# Designing a minibinder against HypA

Our target today is the hydrogenase maturation factor HypA, a protein that helps deliver nickel to hydrogenase enzymes; the sequence here may be one domain of it.

Target sequence: MHEASIAATILERLGEHPDLAGRAIRVVRLRVGRLSTVVPANLEFMFGVLAEGTPLAGARLEIEEVPARAVCDACGTPFAVDDPVFLCPACGSGSVRLESGRELTIDSVETDERGTDERQEADGAHQGAGKGPGRE

Our binder is a 93-residue minibinder, and this is where it begins.

Starting binder: QEEEYKERLKRLKKRLRELAKGIVDEEALRELEEFLNNGKFKEFEFEAKFGNRILRMILRKGKSPEDEIEELEDIVLFLEVFLEKREKRKKKQ

The two are predicted to dock like this:
Amino acid sequence: MHEASIAATILERLGEHPDLAGRAIRVVRLRVGRLSTVVPANLEFMFGVLAEGTPLAGARLEIEEVPARAVCDACGTPFAVDDPVFLCPACGSGSVRLESGRELTIDSVETDERGTDERQEADGAHQGAGKGPGRE
Amino acid sequence: QEEEYKERLKRLKKRLRELAKGIVDEEALRELEEFLNNGKFKEFEFEAKFGNRILRMILRKGKSPEDEIEELEDIVLFLEVFLEKREKRKKKQ
């Protein structure tokens, strides 16, 4: 179950962040694409358990599910993706470009009463996480 | 190779049942049995207390025997960590 690995990675990143050292983290806000294989409840469960005994103990995950949206390469029509079947509803083409729905990013972190609003967007120049195919 | 997958799956299901006894009640264990033994049950959901929290987990059926083995391996591994951490909390109290 890759939710456990994801939760461990989140804990690692936040535990290594020097600006958060010594602060009580209250909320971690995530953006999770609908086309990810992540079950939000499982991720919340695993993070809660894995955080025990670390500085993030008791921190709450807030997960925003990001809708899957695509654009047809053949006709340019934007459309919502509800299923792993990627067909343009306007022209039937299978040549589509996914614009959202595979995100897995830390959007912000709250500490104490005032959260630290750091956007940890996956598109730092060489990351690849949270954009396109994910972990490349 | 096919018999190896069957035996591995059987061991993983057995281990999952053992771990779940320490986590969920008898009614939930019966539901878990139905989920594990019956392909028409596509999800099993349970809640568990961890400290002051009530945490929820959802198990879903894999699409292939290989997927099922991978998912069960991950579940079993995580539940072992869960029980270990819960035991540590008891010793601190």

The site is mostly a helical surface. The target offers His2, Glu3 and Ala4 near its start, then a stretch from Ala41 to Leu50 with Phe45, Met46 and Val49 at its heart. Loop residues Met1, Val39, Glu52, Gly53 and Ala59 lie around it, along with Arg60 on a strand. So we have a greasy center with charge at the edges, notably Glu44 and Glu52.

The starting binder meets this with two strands and its third helix. Phe50 packs against target Val49 and Glu52, Leu55 against Phe45, and Met57 against Met1. On the helix, Phe78 covers Ala4, Phe45, Met46, Val49 and Leu50, while Phe82 touches Phe45. Lys85 and Arg89 both engage Glu52.

A word of caution: everything here, structures and outcomes alike, is computed by a structural model, plausible but not tested in the laboratory. Each mutant is built on the best design so far, which I'll call the parent, and is compared with it.

## Around Met1 and Phe45

The first mutant carries F46V + M57W + I58R + F78W. Its predicted affinity is lower, so the parent stays. In the parent, Met57 packs on target Met1 and Phe78 spans the greasy center, while Phe46 and Ile58 have no steady contact. The mutant's pose is too uncertain to read. Two bulky tryptophans may crowd the site, but four changes arrive together and none can be singled out.

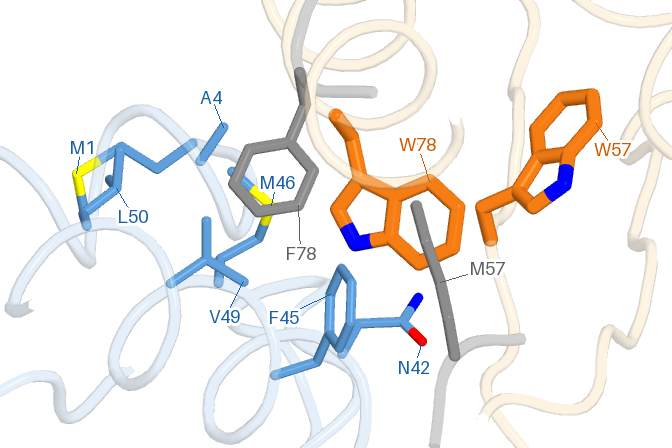
Close-up of F78W and M57W: old side chains in gray, new ones in orange, and target residues Met1, Ala4, Asn42, Phe45, Met46, Val49 and Leu50 in blue. These views use one predicted model apiece and draw its polar contacts as dashes; the text goes by what most predictions agree on, which may be fewer bonds.

Next comes a single change, L55M. Predicted affinity is essentially unchanged, and the parent is kept. Leucine and methionine both pack on target Phe45, and a similar nonpolar character probably explains the tie. Asp74 and Lys85 also pick up hydrogen bonds to the backbone of Glu3 and Leu50, without a visible benefit.

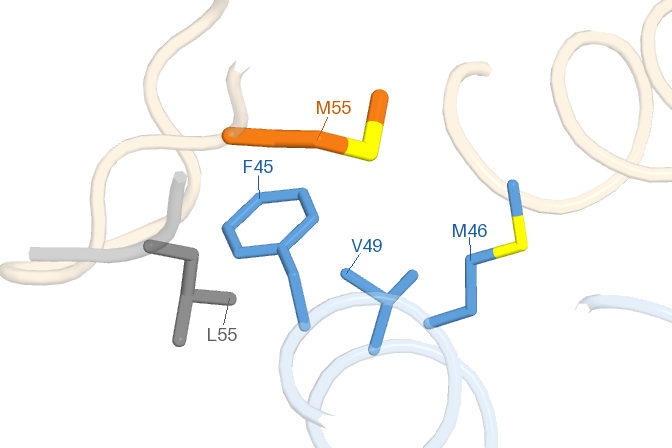
Close-up of L55M with target residues Phe45, Met46 and Val49.

Now R53K + I58F + F82H. This mutant has lower predicted affinity, and the parent holds its place. Arg53 only grazes target Gly48 and Ile58 touches nothing steadily, but Phe82 packs on Phe45. Histidine is more polar than phenylalanine, so it may be a poorer partner there. The mutant's own contacts can't be trusted, and the three changes are not separated.

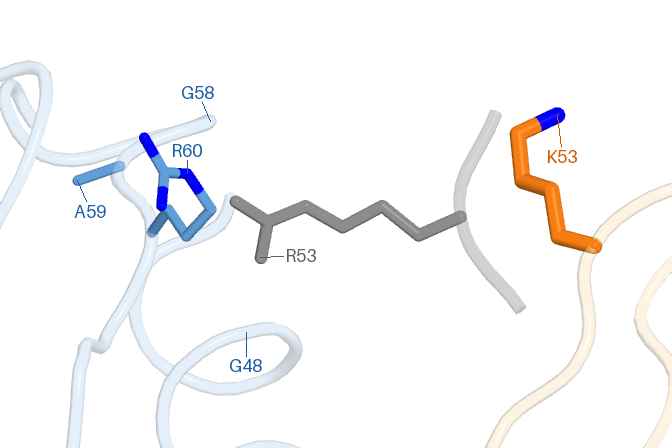
Close-up of R53K, laid onto the earlier design's pose, with target residues Gly48, Gly58, Ala59 and Arg60.

## The Phe45 face and the Met1 end

The next mutant is E34R + A48I. Predicted affinity is higher, and this becomes the new parent. Residue 34 has no steady target contact before or after. Residue 48, on the first strand, goes from touching nothing to packing on target Phe45. Isoleucine's larger nonpolar side chain plausibly helps, though E34R comes with it. Lys85 meanwhile trades its packing on Val49 for a hydrogen bond to the backbone of Leu50.

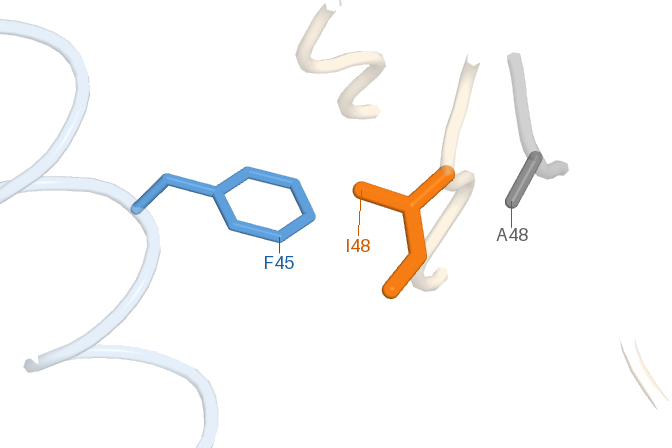
Close-up of A48I, the old binder laid onto the new pose, with target residue Phe45.

Consider G51A + E71I. The predicted affinity is far lower, and the parent remains. Gly51, in a loop, has no steady contact. Glu71, on the third helix, uses its side chain to hydrogen-bond the backbone of target Met1. Isoleucine's side chain cannot make such a bond, which may contribute, but the pair is not split and the mutant's pose is unreliable.

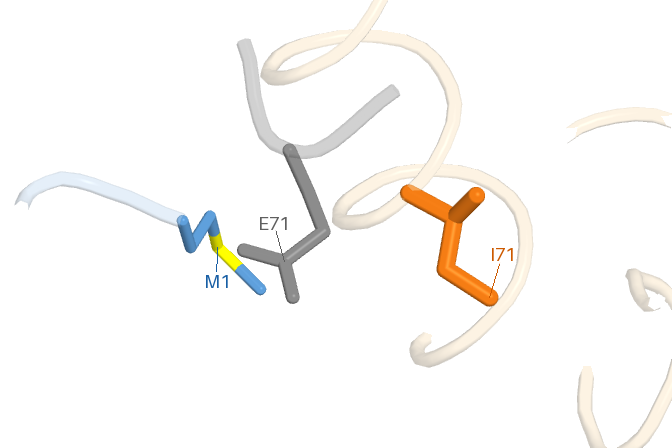
Close-up of E71I with target residue Met1.

Here is R60P + F82Y. This one goes forward as the new parent, with higher predicted affinity. Residue 60 has no steady contact either way. Residue 82, which packs on target Val49 in this parent, still does so as tyrosine. The ring is kept and a hydroxyl is added, but the listed contacts don't explain the gain.

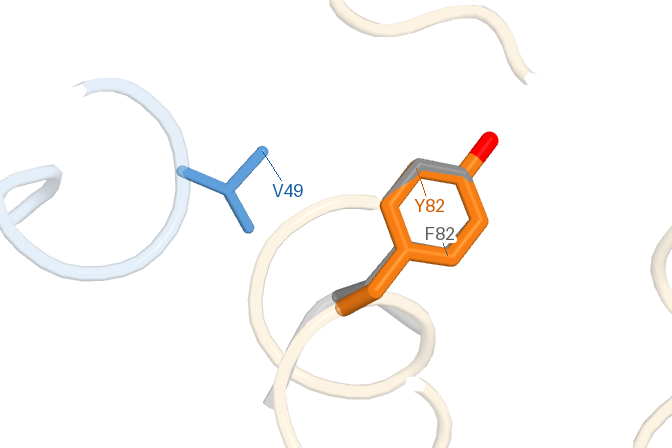
Close-up of F82Y with target residue Val49.

What about M57I + Y82M? There is no real change in predicted affinity, so we keep the parent. Ile57 still packs on target Met1, while residue 82 moves from Val49 to Phe45. The whole pose shifts. Arg56 and Ile58 now pack on Val39, and the backbone of Arg56 hydrogen-bonds Asn42. In exchange, Ile48 loses Phe45, and Phe50 loses Val49 and Glu52. These gains and losses may roughly cancel.

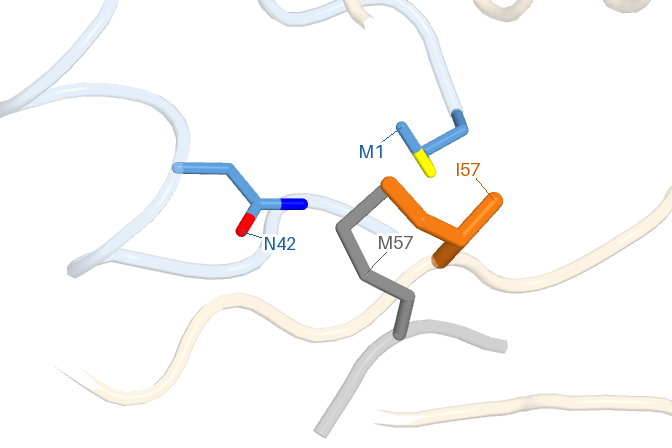
Close-up of M57I, the old binder laid onto the new pose, with target residues Met1 and Asn42.

## From Glu52 back along helix 3

One change now, R89D. Predicted affinity is higher, and the mutant becomes the parent. That deserves a pause, because Arg89 forms a salt bridge with target Glu52 and Asp89 has no steady contact at all. The pose shifts again: Arg56's backbone bonds Asn42, Asp74 bonds the backbone of Glu3, and Leu77 packs on Ala4. Against that, Ile48 gives up Phe45, and Phe50 gives up Val49 and Glu52. The new contacts may compensate for the lost salt bridge, but they don't settle why the balance is favorable.

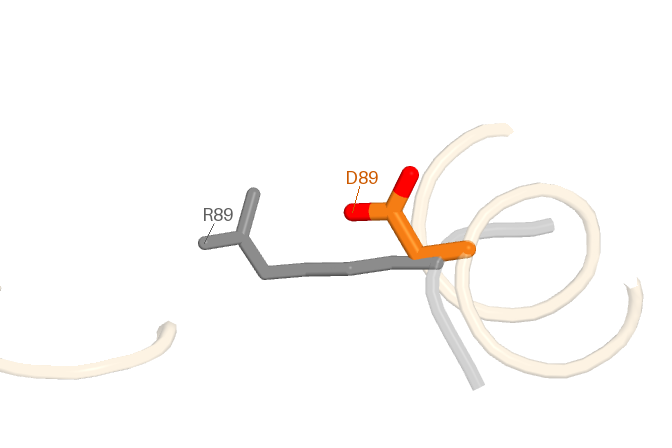
Close-up of R89D, the old binder laid onto the new pose; no target residue is close enough to be drawn.

The following mutant combines F50Y + E71R + F78Q + K85H. Predicted affinity falls a long way, and the parent stands. Tyr50 keeps the parent's packing on target Phe45. Arg71 loses Glu71's bond to the Met1 backbone and merely skims His2 and Thr37. Gln78 exchanges packing on Met1, Asn42, Phe45 and Met46 for hydrogen bonds to Glu3 and Asn42, with packing on Glu3 and Met46. His85 keeps Val49 and bonds Glu52, but loses Phe45 and the salt bridge. Less nonpolar cover on Phe45 may hurt; which change matters most is unclear.

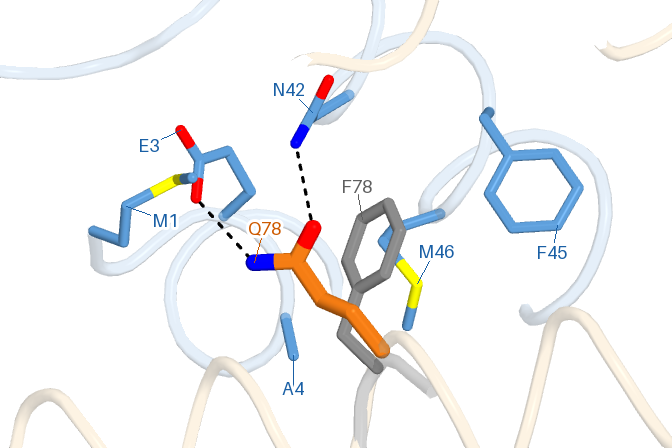
Close-up of F78Q with target residues Met1, Glu3, Ala4, Asn42, Phe45 and Met46.

## Strand 2 and the start of helix 3

Take L55I + M57Q + E71Q + D74Q. The result is a far lower predicted affinity, and no change of parent. By now Leu55 packs on target Ala41, Asn42 and Phe45. Met57 and Glu71 both hold Met1, and Glu71 also touches His2. Asp74 packs on His2 and Ala4 and hydrogen-bonds Ser5 and the backbone of Glu3, Ala4 and Ser5, despite sitting near Glu3's like charge. The model gives no dependable pose for the mutant. Polar Gln57 is probably a poorer match for Met1, but the changes can't be disentangled.

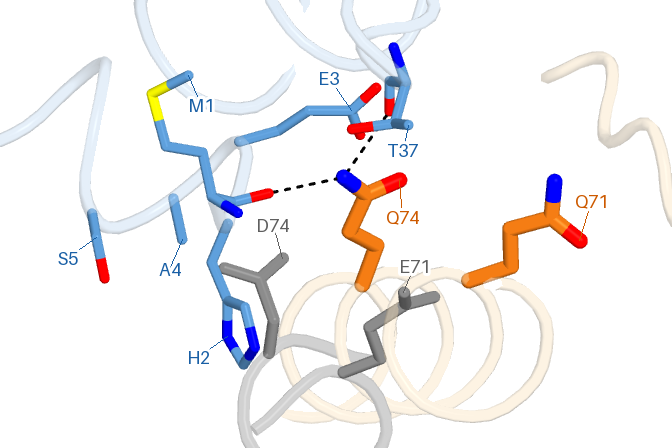
Close-up of D74Q and E71Q with target residues Met1, His2, Glu3, Ala4, Ser5 and Thr37.

On to L55V + R56Q. Again the predicted affinity is much lower, and the parent is retained. Valine is smaller than leucine and may cover Ala41, Asn42 and Phe45 less well. Arg56 packs on target Val39, and its backbone, not its side chain, bonds Asn42, so glutamine need not remove that bond directly. With the mutant's pose in doubt, the blame can't be divided.

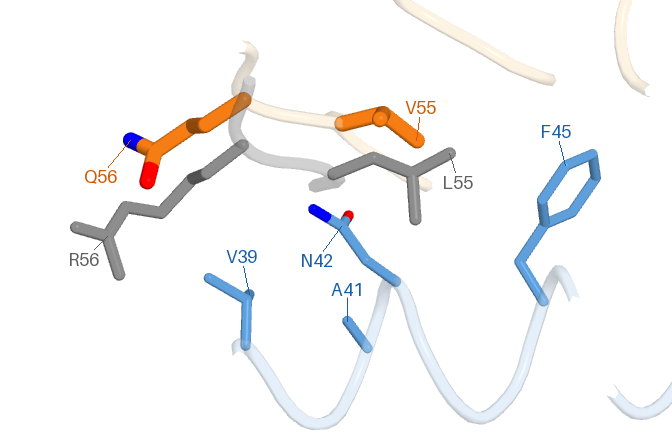
Close-up of L55V and R56Q with target residues Val39, Ala41, Asn42 and Phe45.

A cleaner test at the same position is L55E, alone. Predicted affinity drops severely, and the parent stays put. Here the effect belongs to one change. A negatively charged side chain replaces a nonpolar one beside target Ala41 and Phe45, and that mismatch is the likely reason, even though the mutant's pose is not reliable enough to inspect.

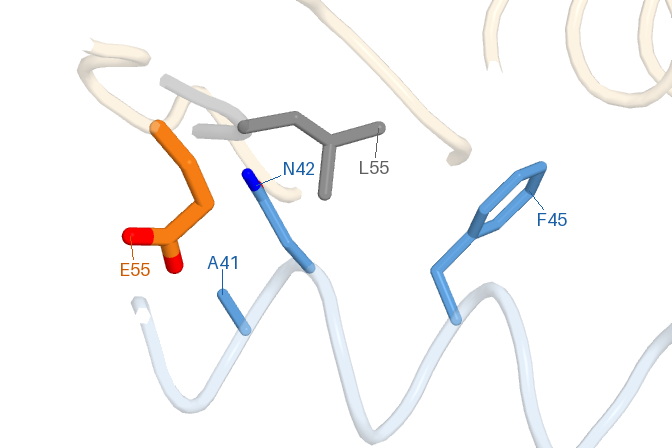
Close-up of L55E, laid onto the earlier design's pose, with target residues Ala41, Asn42 and Phe45.

Another single change: M57F. Its predicted affinity is far lower, leaving the parent in place. Met57's packing on target Met1 disappears, and Phe57 only brushes Asn42. Glu71 also loses its bond to the Met1 backbone. Losing both holds on Met1 may account for the drop. Nonpolar character alone, then, is not enough at 57 in this parent.

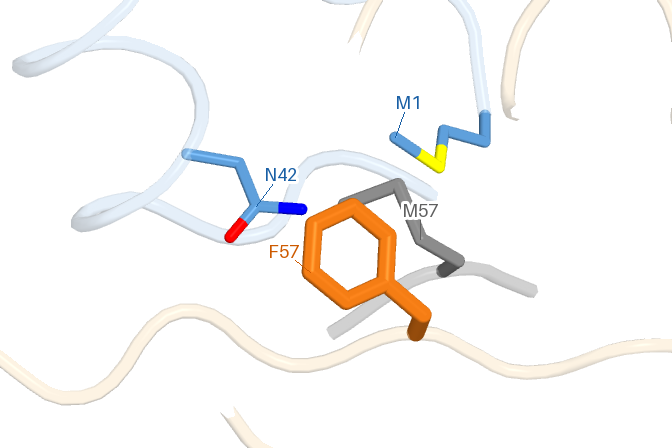
Close-up of M57F with target residues Met1 and Asn42.

Then R53N + L55I + D74V. Predicted affinity is once more far lower, and the parent is unchanged. Arg53 lightly touches target Glu44 and Phe45, Leu55 covers its usual trio, and Asp74 has its network around Glu3, Ala4 and Ser5. Valine's side chain cannot hydrogen-bond, so that network is a plausible casualty. No trustworthy pose exists to confirm it, and the three changes stay tangled.

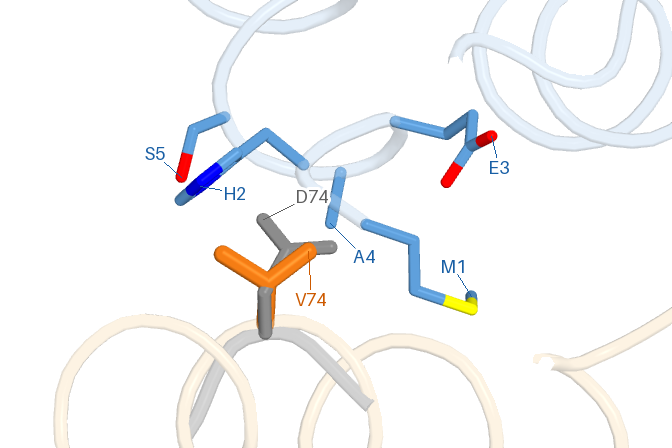
Close-up of D74V, laid onto the earlier design's pose, with target residues Met1, His2, Glu3, Ala4 and Ser5.

## Residue 78 and its neighbors

We return to F78Q, this time by itself. Predicted affinity is lower, though not drastically, and the parent is kept. Gln78 gains hydrogen bonds to target Glu3 and Asn42 and still packs on Met46, but it gives up Met1 and Phe45. The polar side chain probably suits this greasy patch less well. The earlier four-change mutant falls further, so F78Q alone does not account for all of that loss.

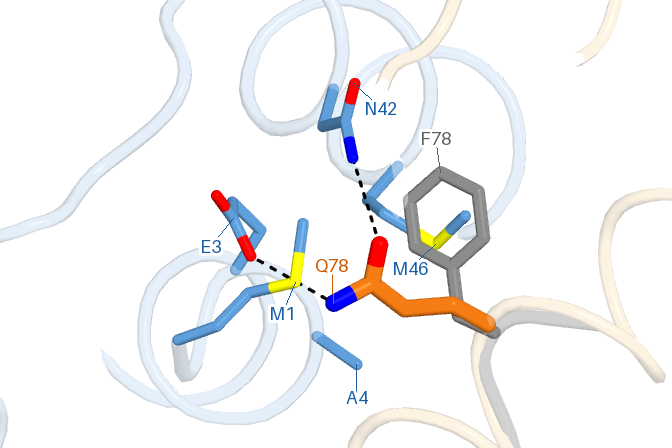
Close-up of F78Q, the old binder laid onto the new pose, with target residues Met1, Glu3, Ala4, Asn42 and Met46.

The next mutant has N38D + M57F + F78M. Predicted affinity is higher, and we have a new parent. Residue 38 has no steady contact. Phe57 only lightly touches target Met1 and Asn42, while Met78 packs on Glu3, Asn42 and Met46. Around them, Arg53 gains Ala41, Glu71 packs on Met1 and Val81 reaches Phe45, as Lys85 lets go of Phe45 and Val49. M57F on its own fares badly, so its surroundings matter. Methionine at 78 may accommodate Phe57 better, but no mutant isolates that pairing.

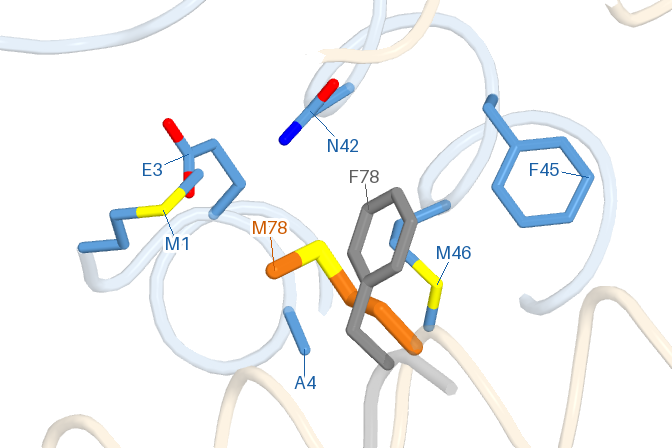
Close-up of F78M with target residues Met1, Glu3, Ala4, Asn42, Phe45 and Met46.

## Between Phe45 and Glu52

Now E45S + L55Y + D89Y + K92R. This mutant takes over as parent, its predicted affinity higher still. Residue 45 touches nothing steadily. Tyr55 packs on target Glu44, Phe45 and Gly48, in place of leucine's Ala41, Asn42 and Phe45. Tyr89 packs on Glu52, and Arg92 forms a salt bridge with it. The pose shifts: Ile48 regains Phe45, and Phe50 swaps Phe45 for Val49 and Glu52. Arg53 loses Ala41 and a salt bridge with Glu44. Arginine's positive charge suits Glu52, which may help, but the four changes share the credit.

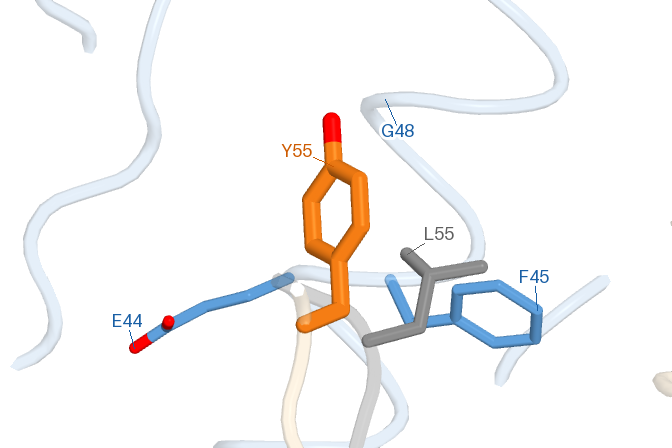
Close-up of L55Y, the old binder laid onto the new pose, with target residues Glu44, Phe45 and Gly48.

And I48E + Y82R. Predicted affinity is far lower, so the parent survives. Ile48 and Tyr82 both pack on target Phe45, and both become charged. Charge is a likely mismatch for that nonpolar ring, but the pose is unreliable and the two changes are not tested apart.

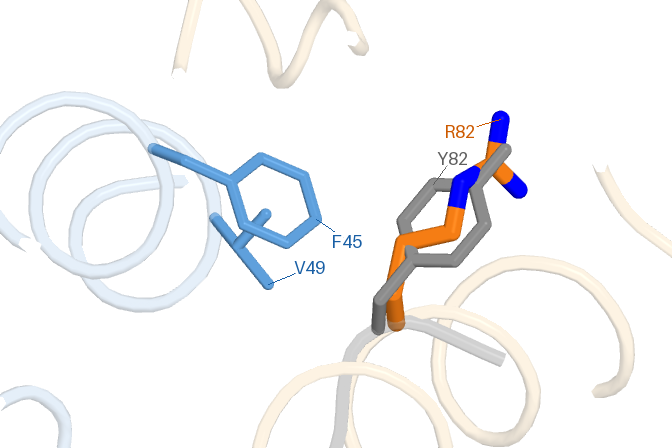
Close-up of Y82R, laid onto the earlier design's pose, with target residues Phe45 and Val49.

That leaves the E45S + L55Y + D89Y + K92R mutant as the best design overall, with predicted affinity far higher than the starting binder's.

Final binder: QEEEYKERLKRLKKRLRELAKGIVDEEALRELERFLNDGKFKEFSFEIKFGNRIYRFILPKGKSPEDEIEELEDIVLMLEVYLEKREKYKKRQ

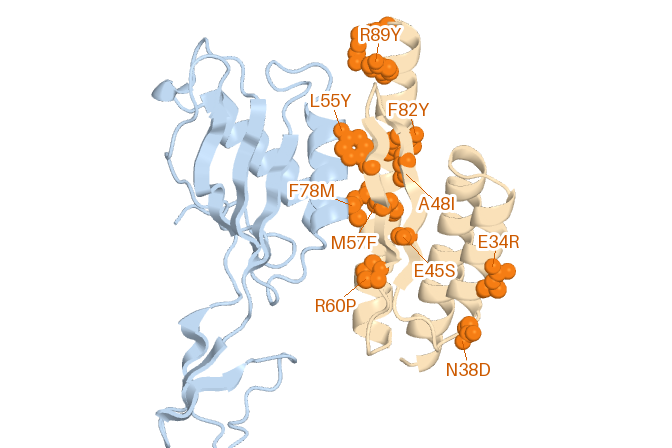
The whole final complex, target in pale blue and binder in pale orange, with side chains that differ from the start shown as orange spheres.

## What this target wants from a binder

The predictions favor a nonpolar and aromatic surface over target Phe45, Met46 and Val49. In the final design, Ile48, Phe50, Tyr55, Phe57, Met78, Val81 and Tyr82 supply much of it.

Position 55 wants a sizable nonpolar or aromatic side chain. Leucine and methionine are predicted to be equivalent, tyrosine appears in the best design, and glutamate alone is strongly unfavorable. Valine and isoleucine appear only in poor combinations, so they remain doubtful rather than excluded. At 48, isoleucine is favored and glutamate is suspect. At 82, an aromatic ring or methionine is tolerated, whereas histidine and arginine occur only in losing combinations.

Positions 57 and 78 are best considered together. Phenylalanine at 57 is predicted to hurt beside Phe78, yet it belongs to a better design with Met78. At 78, nonpolar methionine is a good choice in that setting, while glutamine alone costs affinity and tryptophan is unproven.

At the Met1 end, keep the acids at 71 and 74. Every replacement tried comes in a losing combination, so this is caution rather than proof. Asp74 still bonds the His2 backbone in the final design, despite Glu3 nearby.

Near Glu52, a positive charge helps most plausibly from Arg92, with Tyr89 packing alongside. Yet R89D alone is predicted to improve an earlier parent, so a salt bridge here is useful but not indispensable. Above all, avoid placing charge against Phe45, and judge each change in the context of its neighbors.